The target is glutaredoxin 1 from Halomonas.

Target sequence: MLLAKASQLRHNGRNFLLKAYYFKGALPMFVVIFGRMSCPFCVRAKQLADHLESTGKIEGYRYVDMPTEGVTKEDIAKTAGKPIHTVPQIFVDQQHIGGFTEFDHYVRNKQLLAS

Starting nanobody, numbered sequentially along the chain: EVQLVESGGGLVQPGGSLRLSCAASGFTVSDALIAWFRQAPGKEREGVSGIISFDGSTYYADSVKGRFTISSDNAKNTVYLQMNSLRPEDTAVYYCARARDDPLGVLDQYGFDYWGKGTLVTVSS

Structure prediction before any mutation:
């Protein structure tokens, strides 16, 4: 269960942005990627998430195109608890992982790439 | 450890050319965005040009478009800035820097995590 109650979200401003993108009842490892359509590292992050989903290593992922959905860097910074200067910005089970390099490292450390 | 070493700076007359090199170690340039910044005395550091060599994307500040060309030699793990038609206002210390993701602003210096020590370019008659 990755969604927080509304009152919990009001006490923790970091989590209200993620409520819009996480599914109720999602199994472990649901990924949210914030990015832009013309961002090469965002494309790499989406491709990695696509691969993990297709091989059953994550429950699923959501790719959020920031301009289209009206999400700002300030929204993400509030949720991550630190300033944001780059895209993509990736969360795994609501935990801020960082950008593409951190996501790739996270995936490799968890040994999620199929043989 | 990550290192970026600039070279190729010097004194040149207006209208002249220089080629700067940024030799990288501790990471592969094709996995990163490498950019050149410059800082003139008493001024803020500003972005000049950048390259993401894994897909060939390049970026240029308006003030240098058509005069400067960024390129990479992935076999040498090195990024180049060819500077043509140099002007006195191009005088600055030039830094190369690495970003592991796309900066939100065009060449936003706060998206870069490693910086070289810089190489001085002086354009004067």
């Amino acid at each position: 269960m990755l969604l927080a109650k509304a009152s919990q979200l009001r006490h923790n401003g970091r989590n209200f942005l993620l409520k819009a993108y996480y599914f109720k009842g999602a199994l472990p490892m649901f990924v949210v990627i914030f990015g832009r359509m013309s961002c090469p590292f965002c494309v790499r992050a989406k491709q990695l998430a696509d691969h993990l989903e297709s091989t059953g290593k994550i429950e699923g992922y959501r790719y959020v195109d920031m301009p289209t959905e009206g999400v700002t860097k300030e929204d993400i910074a509030k949720t991550a608890g630190k300033p944001i200067h780059t895209v993509p910005q990736i969360f795994v089970d609501q935990q801020h992982i960082g950008g593409f390099t951190e996501f790739d490292h996270y995936v490799r450390n968890k040994q999620l790439l199929a043989s | 450890e990550v290192q970026l070493v600039e070279s190729g700076g010097g004194l040149v007359q207006p209208g002249g050319s220089l080629r700067l090199s940024c030799a990288a170690s501790g990471f592969t340039v094709s996995d990163a965005l490498i950019a050149w910044f410059r800082q003139a005395p008493g001024k803020e550091r500003e972005g000049v040009s950048g390259i993401i060599s894994f897909d060939g994307s390049t970026y240029y500040a308006d003030s240098v478009k058509g005069r400067f060309t960024i390129s990479s030699d992935n076999a040498k793990n090195t990024v180049y800035l060819q500077m043509n038609s140099l002007r006195p206002e191009d005088t600055a210390v030039y830094y190369c820097a690495r970003a592991r993701d796309d900066p939100l602003g065009v060449l936003d210096q706060y998206g870069f995590d490693y910086w070289g020590k810089g190489t001085l370019v002086t354009v004067s008659s």

Every structure and effect on binding described here is a computed prediction, not a measurement.

## Step 1

Problem: Would you expect the substitutions I52L and G111W to loosen the binder's hold on the target?

Solution: Yes, the predicted hold is looser than that of the reference, the best design so far, which here is the starting nanobody. The pair shifts a side-chain branch in the binder's CDR2 loop and adds a bulky ring in CDR3. Neither design has a dependable placement on the target, so contacts cannot explain the difference.

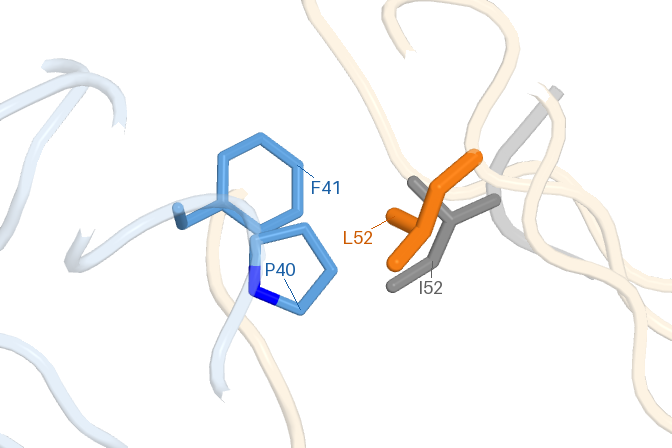
I52L near the target's Pro40 and Phe41, with the old side chain gray, the new one orange and target residues blue. These views use one predicted model apiece and draw its polar contacts as dashes; the text counts only contacts that most of the models share.

## Step 2

Problem: Should we expect A32E and L104P to boost binding?

Solution: No, expect a decline. Glu32 brings a negative charge to the binder's CDR1, and Pro104 restricts the CDR3 backbone. The binding geometry remains uncertain, leaving the cause open, and the reference stays.

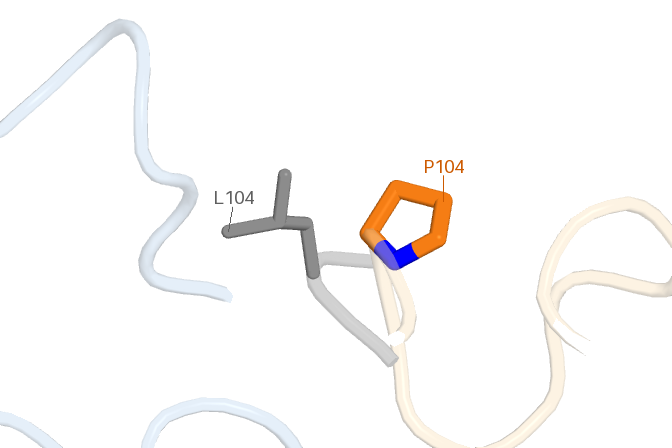
L104P, with the old binder laid onto the new pose and no target residue near enough to draw.

## Step 3

Problem: Is the binder predicted to bind better with D31S, D102S and Y110F?

Solution: No, worse. The binder gives up negative charges in CDR1 and CDR3, along with a hydroxyl in CDR3. With no reliable complex before or after, we cannot say which loss matters.

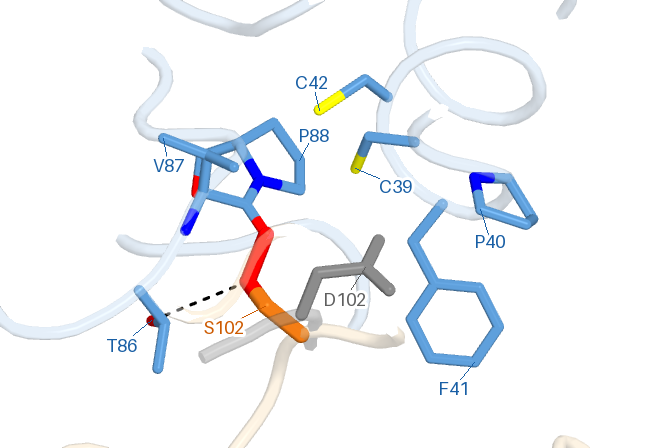
D102S near the target's Cys39, Pro40, Phe41 and Val87.

## Step 4

Problem: Describe the change in predicted affinity resulting from Y59H and D101K.

Solution: Predicted affinity falls. The binder gets a smaller ring in CDR2 and a reversed charge in CDR3, but still finds no definite site. The pair is dropped.

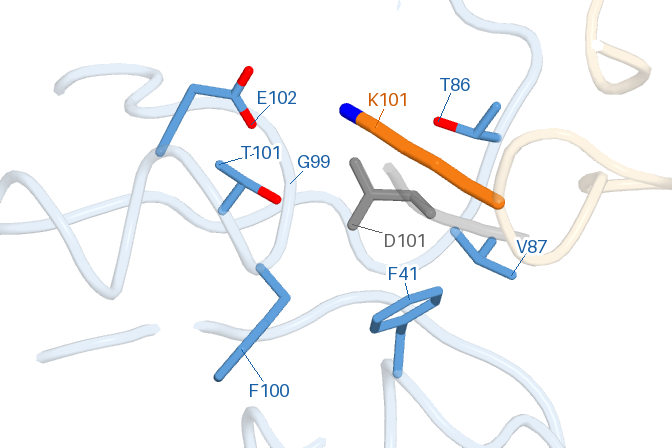
D101K near the target's Phe41, Thr86, Val87 and Glu102.

## Step 5

Problem: State whether A32I, P103L and L104S together look favourable or unfavourable for binding.

Solution: Unfavourable, by prediction. The binder's CDR1 gains hydrophobic bulk, while CDR3 loses a rigid proline and trades a leucine for a small polar residue. There are no trustworthy contacts to compare.

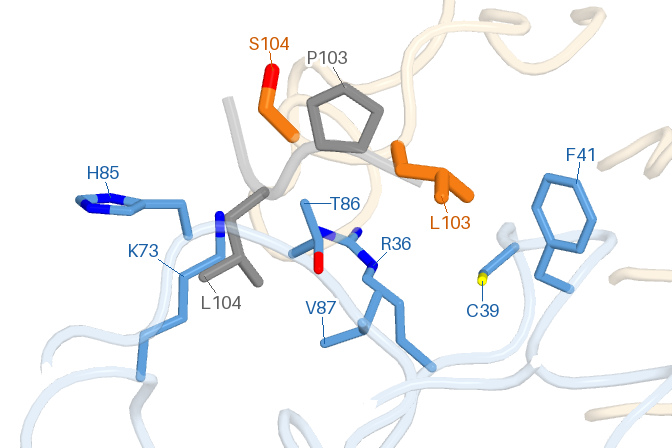
L104S and P103L near the target's Arg36, Lys73, His85 and Val87.

## Step 6

Problem: Where does the variant with D55W and D101L land relative to the reference?

Solution: Below it in predicted binding. Acidic residues in the binder's CDR2 and CDR3 become large hydrophobic ones. Such groups can help when they have a surface to bury against, but no convincing fit emerges here.

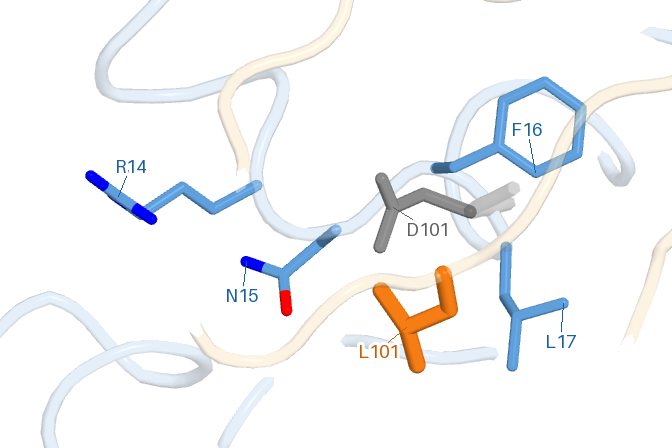
D101L near the target's Arg14, Asn15, Phe16 and Leu17, with the old binder laid onto the new pose.

## Step 7

Problem: Would you expect P103I and L104D to loosen the binder's hold?

Solution: Yes, the modelled hold loosens, again without a settled geometry. Proline, serine and now aspartate at binder position 104 have all appeared in poorer variants. This hints that hydrophobic bulk is useful there, although each comes with other substitutions.

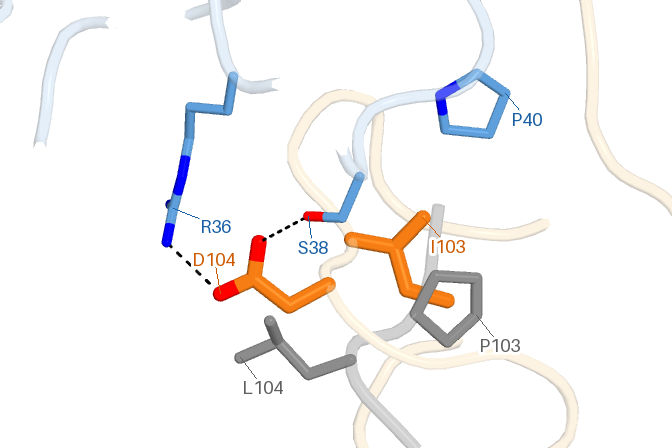
L104D and P103I near the target's Arg36, Ser38 and Pro40, with the old binder laid onto the new pose.

## Step 8

Problem: Should we expect R100E, D102E and Y110F to boost binding?

Solution: No, expect about the same. The binder's CDR3 has a charge reversed, an acid lengthened and a hydroxyl removed. A tie between designs that both lack a credible placement says little about what these positions tolerate, and the reference stays.

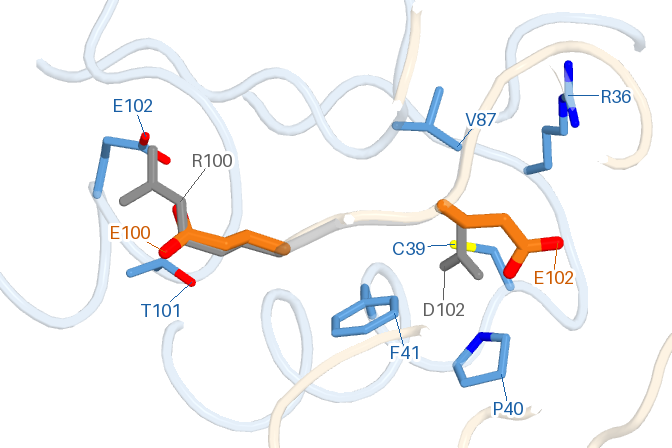
D102E and R100E near the target's Arg36, Cys39, Phe41 and Glu102.

## Step 9

Problem: Is the binder predicted to bind better with L33V and D108Q?

Solution: No, worse. A hydrophobic side chain in the binder's CDR1 shrinks, and CDR3 loses a charge. The interface is too uncertain to supply a reason, and the starting nanobody remains the reference.

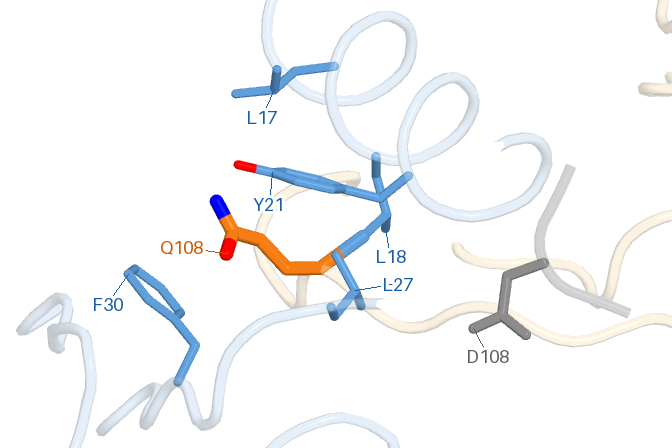
D108Q near the target's Leu17, Leu18 and Tyr21, with the old binder laid onto the new pose.

## Step 10

Problem: Describe the change in predicted affinity resulting from R100K, D101G and L104F.

Solution: Predicted affinity rises sharply, and this variant becomes the reference. Where there was no dependable placement, CDR3 now makes defined contacts. The binder's Lys100 forms a salt bridge with the target's Glu102. The binder's Phe104 nestles against the target's Met66, Lys73, Ile84, His85, Thr86 and Val87, a largely uncharged patch that suits a broad aromatic ring.

The binder's Gly101 only grazes the target's Phe41, Thr86 and Val87. Having no side chain may let the loop lie close, which would fit the poorer variants with lysine or leucine there. The three substitutions arrive together, so none can take sole credit.

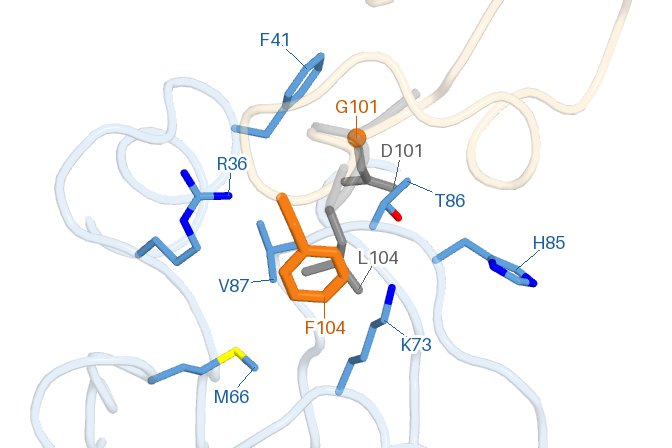
L104F and D101G near the target's Phe41, Met66, Lys73, His85, Thr86 and Val87.

## Step 11

Problem: State whether S30Y and A99S together look favourable or unfavourable for binding.

Solution: Favourable, by prediction, and both carry forward into the new reference. In the binder's CDR1, Ser30 brushes the target's Arg44, whereas Tyr30 makes no lasting contact. In CDR3, Ala99 has no consistent partner, whereas Ser99 lightly touches the target's Phe41 and Thr86. Such faint contacts do not explain the gain; an effect on loop shape is possible.

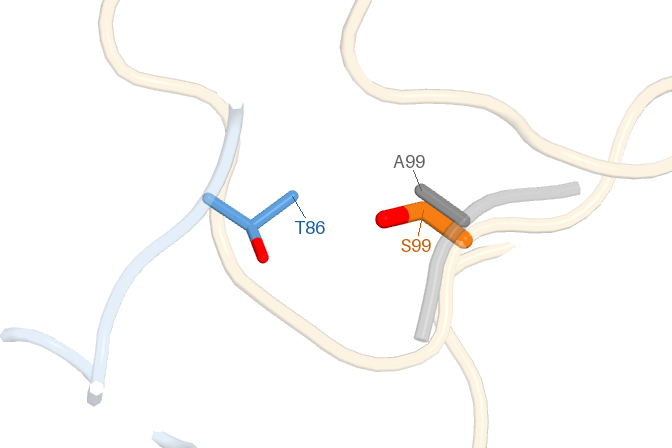
A99S beside the target's Thr86.

## Step 12

Problem: Where does the variant with D102L, P103Q and F104S land relative to the reference?

Solution: Far below it in predicted binding, with no reliable placement left. In the reference, the binder's Asp102 rests against the target's Cys39 and makes a backbone-to-backbone hydrogen bond with its Val87. The binder's Pro103 hydrogen-bonds through its backbone to the target's Arg36. The binder's Phe104 covers its patch and pairs its backbone with that of the target's His85.

Backbone bonds depend on loop shape, so side-chain changes can break them indirectly. Losing the proline's rigidity, the acid and the aromatic ring at once plausibly undoes this whole anchor. The reference stays.

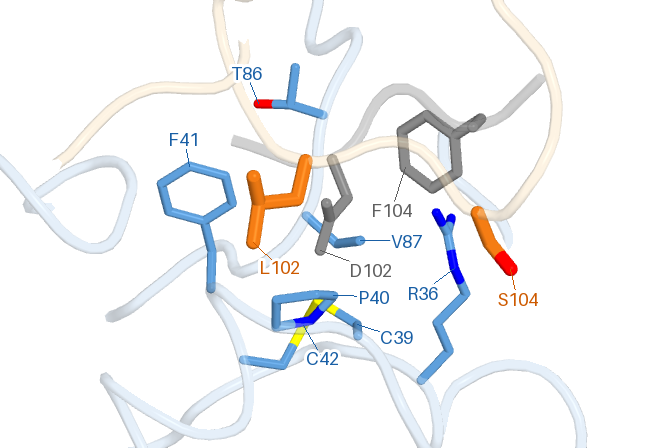
D102L and F104S near the target's Arg36, Cys39, Phe41 and Val87, with the variant laid onto the earlier design's pose.

## Step 13

Problem: Would you expect F54L and F104M to loosen the binder's hold?

Solution: Yes, the predicted hold loosens greatly, and the variant is dropped. In the reference, the binder's CDR2 residue Phe54 lies against the target's Pro40, Phe41 and Arg44, while Phe104 occupies the patch around the target's His85. With leucine and methionine, the complex becomes uncertain. Both replacements are hydrophobic, which suggests that at least one site also needs the size or flat face of a ring.

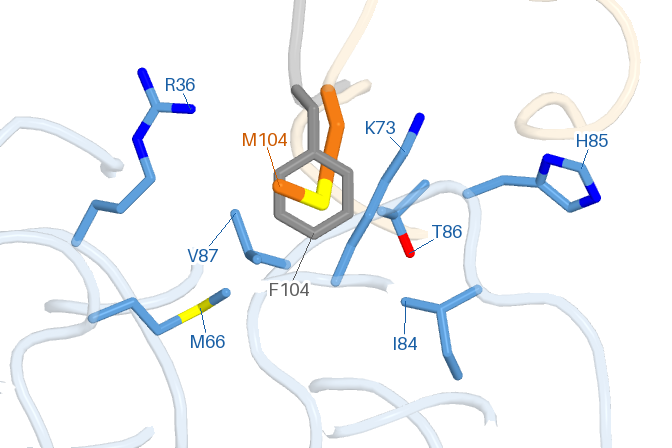
F104M near the target's Met66, Lys73, Ile84, His85, Thr86 and Val87.

## Step 14

Problem: Should we expect A32D, L33F and F54Q to boost binding?

Solution: No, expect a steep decline. All three binder positions meet the target's Phe41 in the reference: Ala32 glancingly, Leu33 and Phe54 through close packing. The variant loses its defined placement and is dropped. A charge beside that nonpolar ring, crowding from Phe33 and the loss of aromatic packing with Gln54 could each contribute.

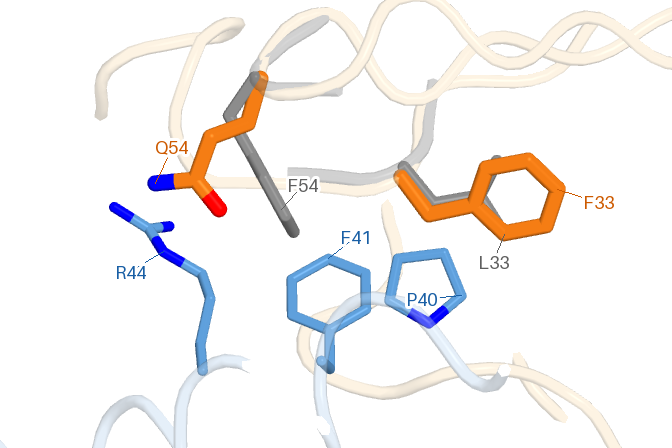
F54Q and L33F near the target's Pro40, Phe41 and Arg44, with the variant laid onto the earlier design's pose.

## Step 15

Problem: Is the binder predicted to bind better with D55A and Y110E?

Solution: Yes, better, and this variant becomes the reference. In the binder's CDR2, Ala55 sits against the target's Pro40, as Asp55 did. In CDR3, Glu110 takes over from Tyr110 against the target's His85. Since the partners are unchanged, the contacts alone do not explain the gain. Alanine may suit the nonpolar proline better than an acid does, and glutamate may complement the histidine, but neither is tested alone.

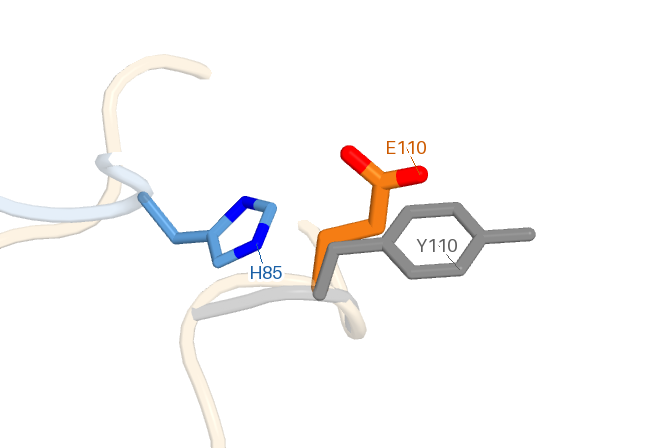
Y110E beside the target's His85.

## Step 16

Problem: Describe the change in predicted affinity resulting from E110N and G111Q.

Solution: Predicted affinity falls sharply, so the reference stays. The binder's Asn110 only skims the target's His85, against which Glu110 packs. The binder's Gln111 now presses on that histidine, whereas Gly111 just brushes it and the neighbouring Thr86.

Other contacts shift too. The binder's Asp102 gains packing against the target's Phe41 and a hydrogen bond to its backbone, but loses a salt bridge with the target's Arg36. The binder's Leu33 loses its packing on Phe41, and Phe104 loses its backbone bond with His85. Added bulk at 111, a shorter neutral residue at 110, or both may push CDR3 out of position.

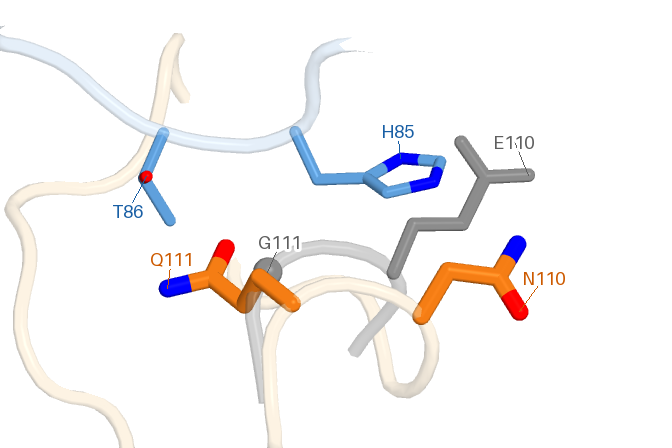
G111Q and E110N beside the target's His85 and Thr86.

## The design and its interface

The best design is the one from step 15, carrying S30Y, D55A, A99S, R100K, D101G, L104F and Y110E. It is predicted to bind far better than the start, with a confidently modelled interface.

Its sequence: EVQLVESGGGLVQPGGSLRLSCAASGFTVYDALIAWFRQAPGKEREGVSGIISFAGSTYYADSVKGRFTISSDNAKNTVYLQMNSLRPEDTAVYYCARSKGDPFGVLDQEGFDYWGKGTLVTVSS

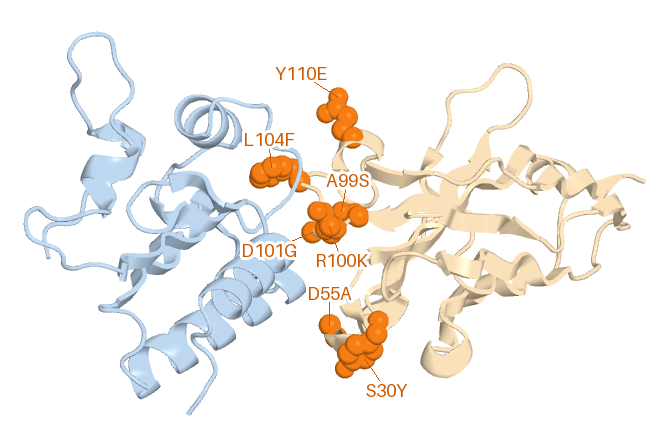
The final complex, with the target pale blue, the binder pale orange and side chains that differ from the start as orange spheres.

The predictions favour a binder that covers two neighbouring surfaces, though each lesson rests on combined substitutions. Around the target's Pro40 and Phe41, they favour nonpolar side chains: the binder's Leu33, Ile52, Ala55 and aromatic Phe54. On the patch formed by the target's Met66, Lys73 and Ile84 through Val87, they favour another aromatic ring, the binder's Phe104.

Complementary charges complete the modelled interface. The binder's Asp31 pairs with the target's Arg44, its Asp102 with the target's Arg36, and its Lys100 with the target's Glu102, while its Glu110 rests on the target's His85. Binder residues 102 to 104 also supply backbone hydrogen bonds, so the predictions favour preserving that loop's shape, with Pro103 and glycines at 101 and 111.

They argue against replacing the binder's rings at 54 and 104 with aliphatic or polar side chains, bringing charge or extra bulk to its positions 32 and 33 beside the target's Phe41, or reshaping its positions 110 and 111 at the expense of the CDR3 anchor.